Q: The target is a bacterial FAD:protein FMN transferase.

Target sequence: MVGLQDPRAAGHFAALPVEDRVVTTTGDYEAFFFDGGVRYHNVIDPRTGQPATKCRSVSVIAKQALVAEALSRAVFVLGARDGVALIERLKDIDVVVVTADNRVVTSRAIKDVLQHRPPTDGP

Starting minibinder: PSIEEIIIEDLAKGDVAMAREQFPGKPSVDLIFPLGGRRFRLHIDLASPDPEEELQEQLREVFRALN

Modelled complex:
Amino acid sequence: MVGLQDPRAAGHFAALPVEDRVVTTTGDYEAFFFDGGVRYHNVIDPRTGQPATKCRSVSVIAKQALVAEALSRAVFVLGARDGVALIERLKDIDVVVVTADNRVVTSRAIKDVLQHRPPTDGP
Amino acid sequence: PSIEEIIIEDLAKGDVAMAREQFPGKPSVDLIFPLGGRRFRLHIDLASPDPEEELQEQLREVFRALN
Repeated sequence: MVGLQDPRAAGHFAALPVEDRVVTTTGDYEAFFFDGGVRYHNVIDPRTGQPATKCRSVSVIAKQALVAEALSRAVFVLGARDGVALIERLKDIDVVVVTADNRVVTSRAIKDVLQHRPPTDGP
Repeated sequence: PSIEEIIIEDLAKGDVAMAREQFPGKPSVDLIFPLGGRRFRLHIDLASPDPEEELQEQLREVFRALN
């Protein structure tokens, strides 16, 4: 069993069985930053002070770590609908998305094996 | 297409869309793109006829640098 980081608290909100694959998580608590005269700290819209992302976290399960990392970032920017659709086109890759409104969305293959509680909600 | 090419296309699509949404009216923005323990500075020219293709080429260089 591999635990998935809670996006708003210490510890895990979910777990799933993983064998011969790795899990990489991208969260909105990691900095993404635009430097074209506008500063963006921890993926926050500098004009509103609010998170400027579609996802709170994205965990990708894949055989290669770099692939999992790159896909987690792709899904993070695409959002759950388009991001899960991307993952569904790929062989032996799965995803767990915690959306900006704190819902859990997954690829089909892991839906019945993912054990989770509601992720901790909050800003 | 290879998985790397699929990733590059969808990253470019997602990042251009996010930049347009977050910075409406700006002609360009830079993206700090962390991957493989490194941070890459990429340039998104939103005034370009094809910002996604231009970003894809920069992303190809990122993957090349990590291989």

A: All structures and binding outcomes here are computed predictions, not measurements.

Q: The first round changes the binder's phenylalanine 23 to leucine and arginine 41 to lysine. Is it expected to keep, gain or lose binding?

A: It is likely to lose binding, so the starting design remains the current lead. Phe23, in a loop, rests against target Phe34 and Tyr40, while Arg41, in the second strand, has no steady contact. The variant cannot be placed reliably. Losing the aromatic ring may be responsible, but the pair hides each edit's share.

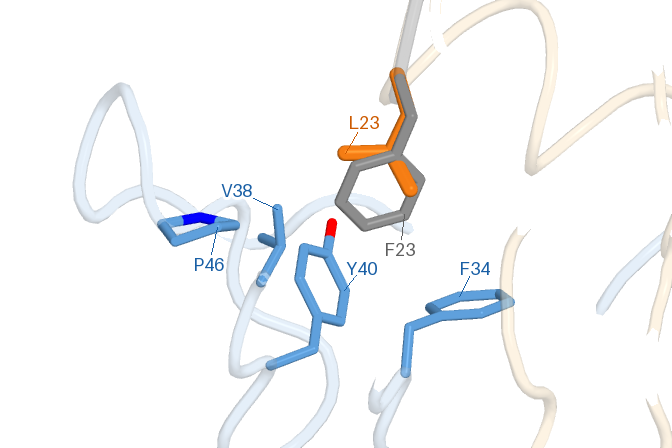
Phenylalanine 23 to leucine, overlaid on the earlier pose, with the old side chain gray, the new orange, and target residues including Phe34 and Tyr40 blue. Each close-up shows one of several predicted models, with close polar atoms joined by dashes; the discussion ignores those that don't recur across predictions.

Q: Does aspartate 15 to tyrosine, in the first helix, reduce the binder's affinity?

A: No, predicted affinity increases greatly, and this becomes the current lead. Aspartate only grazes target Val77, whereas tyrosine packs against it. A large ring probably suits that nonpolar surface better than a short, charged side chain. The gain comes even though binder Gln22 loses its packing with target Ala52.

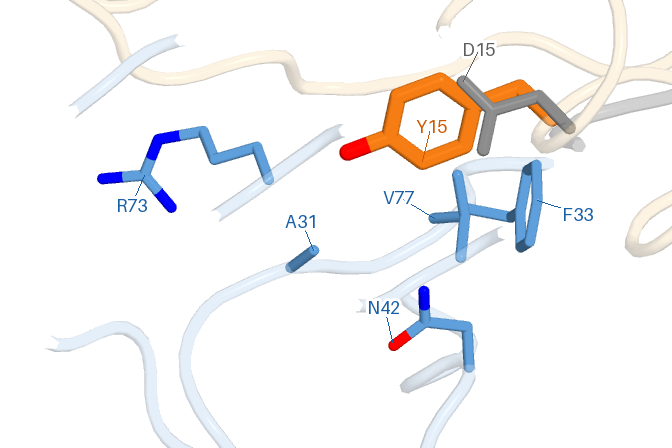
Aspartate 15 to tyrosine, near target Phe33, Arg73 and Val77.

Q: Describe the change in predicted affinity from phenylalanine 23 to isoleucine.

A: It falls sharply, so Phe23 stays. In the current lead this loop residue lies against target Phe33 and Tyr40; with isoleucine, no dependable pose emerges. Those aromatic neighbors seem to prefer a flat ring to a branched chain, which also fits the leucine result.

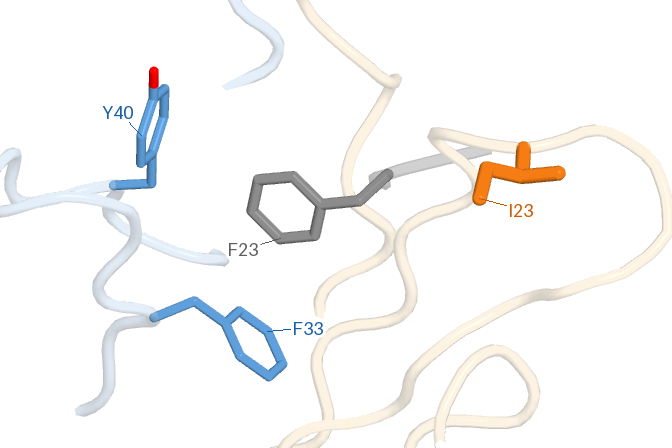
Phenylalanine 23 to isoleucine, overlaid on the earlier pose beside target Phe33 and Tyr40.

Q: Should the binder keep, gain or lose binding on changing its own phenylalanine 33 to asparagine?

A: A large loss is predicted, and the edit is dropped. This first-strand ring packs against target Arg73, and the variant's placement is uncertain. An aromatic face can pair well with arginine, something a small amide probably cannot replace.

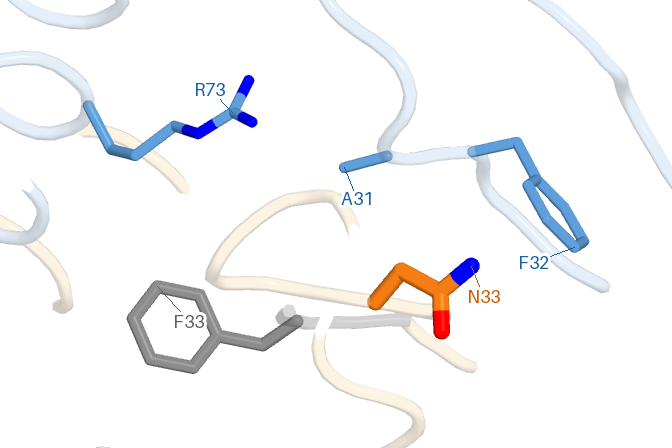
Binder phenylalanine 33 to asparagine, near target Ala31, Phe32 and Arg73.

Q: Does tyrosine 15 to isoleucine reduce the binder's affinity?

A: Yes, modelled affinity drops steeply, so Tyr15 remains. Tyrosine covers target Val77, while isoleucine leaves no trustworthy pose. Being nonpolar is apparently not enough at this helix position; the ring's reach and shape may matter.

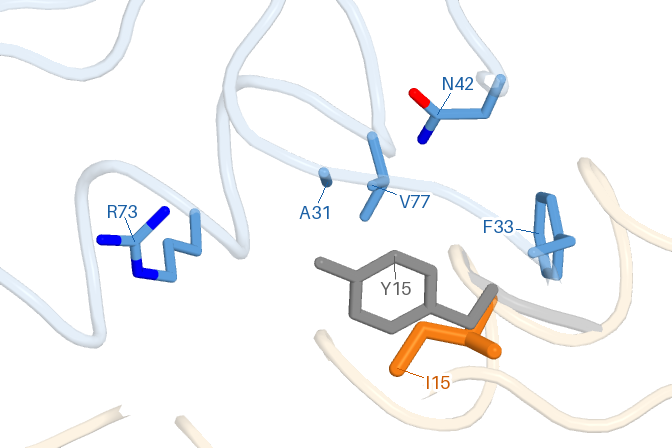
Tyrosine 15 to isoleucine, overlaid on the earlier pose near target Phe33, Arg73 and Val77.

Q: How does predicted affinity respond to leucine 11 to aspartate together with arginine 41 to tyrosine?

A: It falls a long way, and neither edit is kept. Leu11, in the first helix, sits against target Arg73 and Ala74, and in the current lead Arg41 leans on target Phe34. The variant has no reliable placement. Burying a charge at position 11 could be costly, though either edit may contribute.

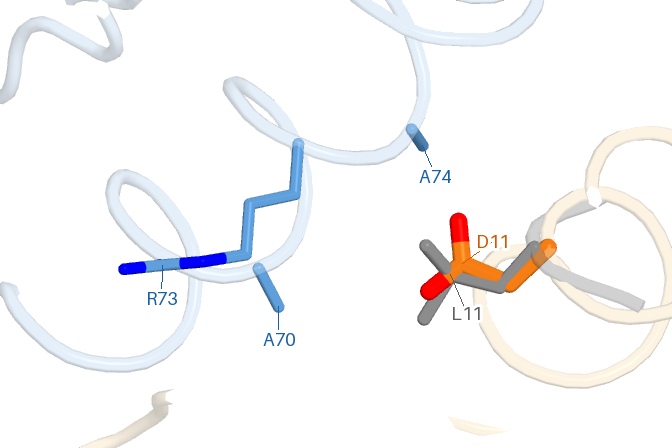
Leucine 11 to aspartate, near target Ala70, Arg73 and Ala74.

Q: Is binding kept, gained or lost with glycine 36 to phenylalanine and phenylalanine 63 to tryptophan?

A: A heavy loss is expected, so both are discarded. Loop residue 36 retains its backbone hydrogen bond to target Glu69 and adds packing with target Ala65 and Leu66. In the second helix, residue 63 still meets target Ala70 and now reaches target Leu66 and Val67. Binder Ile3 also gains contact with that valine. These added contacts do not explain the loss; crowding or loop strain is possible.

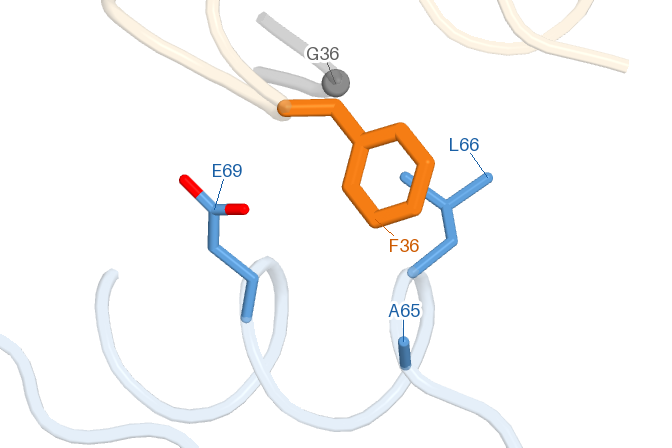
Glycine 36 to phenylalanine, near target Ala65, Leu66 and Glu69.

Q: Does isoleucine 6 to phenylalanine weaken binding?

A: Yes, predicted binding is much weaker, and Ile6 stays. From the first helix it only brushes target Leu86, Arg89 and Leu90, yet the variant finds no convincing pose. Light contact may not mean there is room for a ring.

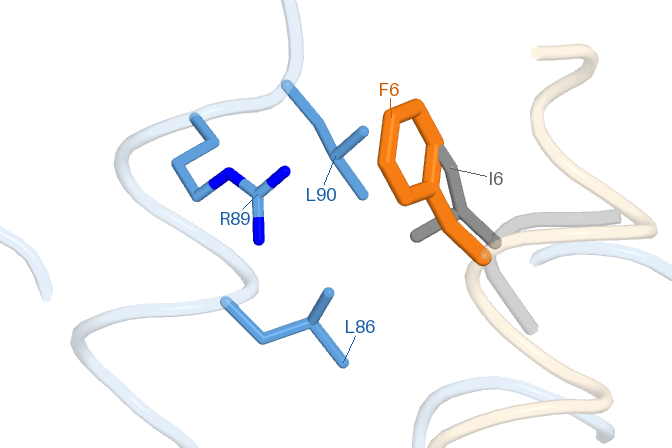
Isoleucine 6 to phenylalanine, near target Leu86, Arg89 and Leu90.

Q: Describe the predicted effect of leucine 11 to phenylalanine.

A: Computed affinity falls sharply, so Leu11 is retained. Its packing against target Arg73 and Ala74 gives way to an uncertain pose. Since phenylalanine is also hydrophobic, this spot on the target helix probably selects for size and shape.

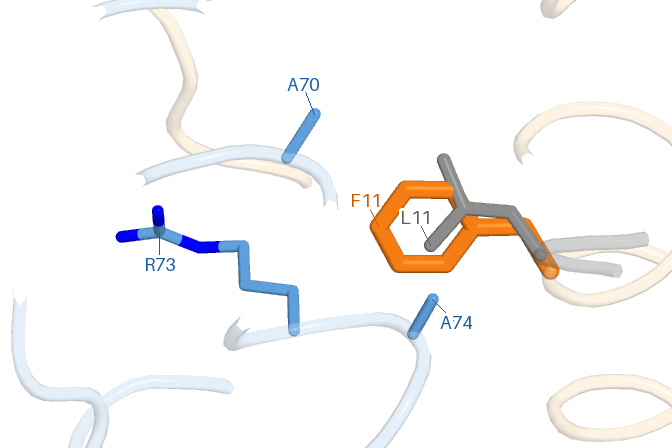
Leucine 11 to phenylalanine, near target Ala70, Arg73 and Ala74.

Q: Would glutamine 22 to arginine with lysine 26 to arginine keep, gain or lose binding?

A: A gain is predicted, and both join the current lead. In the first helix, Gln22 skims target Ala52, while Arg22 packs against it and target Val43. Loop residue 26 forms a salt bridge with target Asp35 before and after. Arginine's longer reach may help, but this round cannot credit either edit alone.

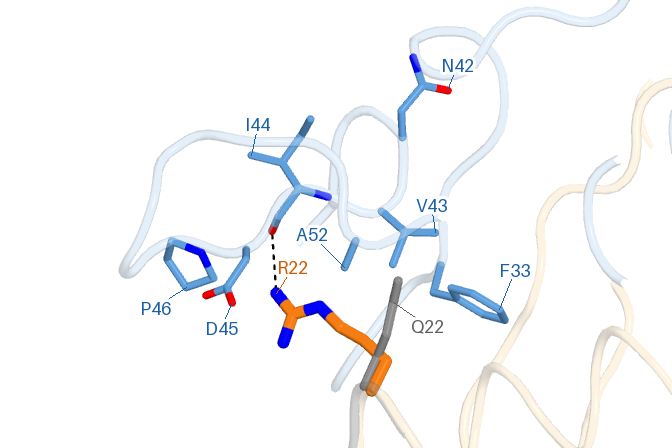
Glutamine 22 to arginine, near target Asn42, Val43 and Ala52.

Q: Does aspartate 10 to alanine reduce affinity?

A: No, predicted affinity increases, and the edit is carried forward. Asp10, in the first helix, packs against target Leu78 and Leu86 and forms a salt bridge with target Arg89. Alanine merely grazes those leucines and target Ala74. The contacts alone do not explain the gain; removing a charge from nonpolar surroundings, or steadying the helix, may outweigh the lost bridge.

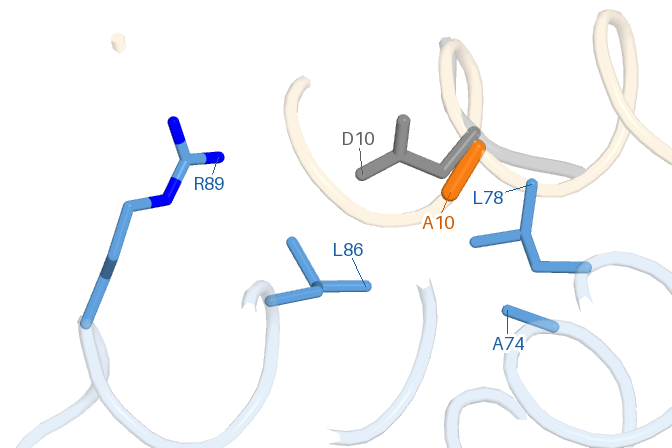
Aspartate 10 to alanine, near target Ala74, Leu78, Leu86 and Arg89.

Q: What happens to predicted affinity with arginine 22 to leucine?

A: It holds about steady, and the current lead keeps Arg22. Here arginine hydrogen-bonds to the backbone of target His41 and rests on target Ala52, whereas leucine makes only glancing contact with target Phe33 and Ala52. Arginine's particular contacts therefore seem dispensable.

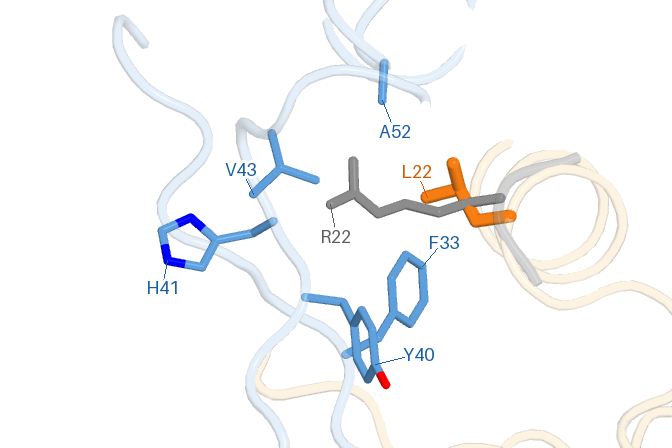
Arginine 22 to leucine, near target Phe33, His41 and Ala52.

Q: Is isoleucine 3 to leucine expected to keep, gain or lose binding?

A: It is likely to keep it, and the edit is not adopted. Early in the first helix, leucine turns light touches on target Val67, Leu90 and Ile93 into fuller packing, which apparently adds little at this edge.

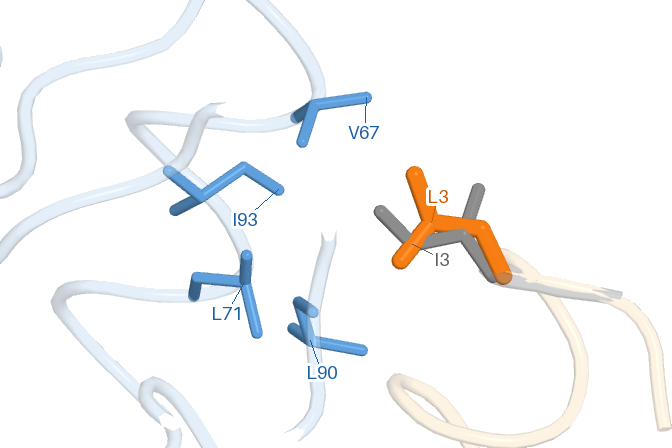
Isoleucine 3 to leucine, near target Val67, Leu90 and Ile93.

Q: Does alanine 17 to asparagine lower affinity?

A: No, modelled affinity seems steady, and Ala17 stays. Neither side chain at this first-helix position consistently touches the target, which probably explains the indifference.

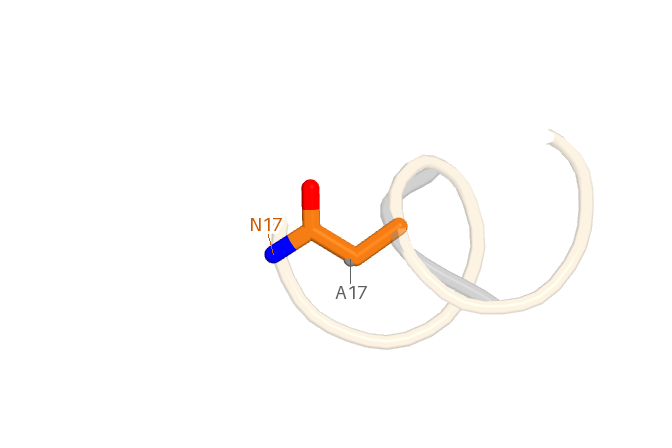
Alanine 17 to asparagine, with no target residue close enough to draw.

Q: Describe the change in predicted affinity from glutamate 57 to alanine.

A: There is little change, so the current lead stands. This second-helix position has no lasting target contact either way. Elsewhere, binder Arg22 gains a hydrogen bond to target Asn42, binder Met18 loses its packing with target Val77, and binder Arg39 is no longer near the like-charged target Arg39. These shifts may offset one another.

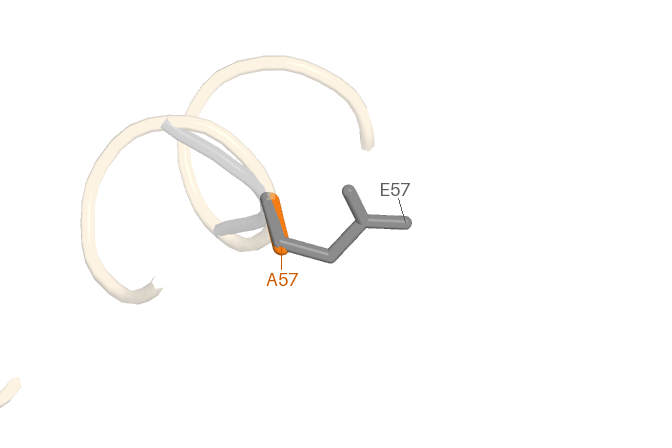
Glutamate 57 to alanine, with no target residue near enough to show.

Q: Would isoleucine 44 to valine keep, gain or lose binding?

A: It is expected to keep it, and Ile44 remains. Shortening this second-strand residue removes a faint contact with target Phe33 that seems to matter little.

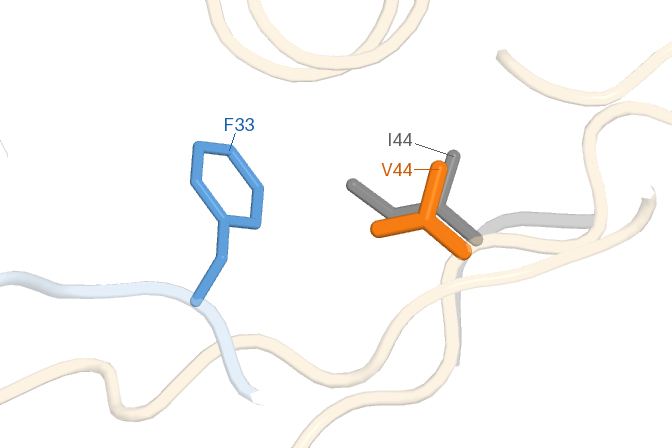
Isoleucine 44 to valine, near target Phe33.

Q: Which design is best overall?

A: The current lead, carrying aspartate 10 to alanine, aspartate 15 to tyrosine, glutamine 22 to arginine and lysine 26 to arginine. It is predicted to bind far better than the start, with a confidently modelled interface.

Final sequence: PSIEEIIIEALAKGYVAMARERFPGRPSVDLIFPLGGRRFRLHIDLASPDPEEELQEQLREVFRALN

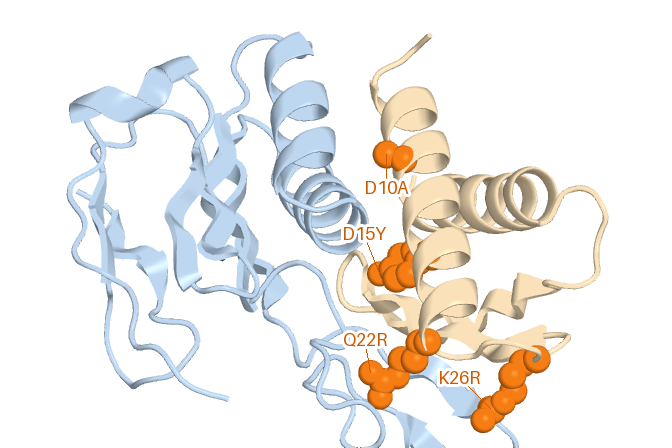
The final complex, with the target pale blue, the binder pale orange and the changed side chains as orange spheres.

Q: What does this target want from a binder?

A: The predictions favor aromatic rings at three binder positions: Tyr15 against target Phe33 and Val77, Phe23 against target Phe33 and Tyr40, and Phe33 against target Arg73. They also favor leucine at 11, isoleucine at 6 and a small, uncharged residue at 10. The arginines at 22 and 26 help as a pair, with Arg26 facing target Asp35, although leucine serves about as well at 22.

In the model, binder Asp30 and Ile32 pair backbone to backbone with target Phe34 and Phe32, while binder Ile7, Leu35 and Phe63 gather around target Ala70. The predictions argue against replacing the three rings with smaller side chains, putting phenylalanine at 6 or 11, or enlarging 36 and 63 together. Extra contact alone does not ensure better predicted binding.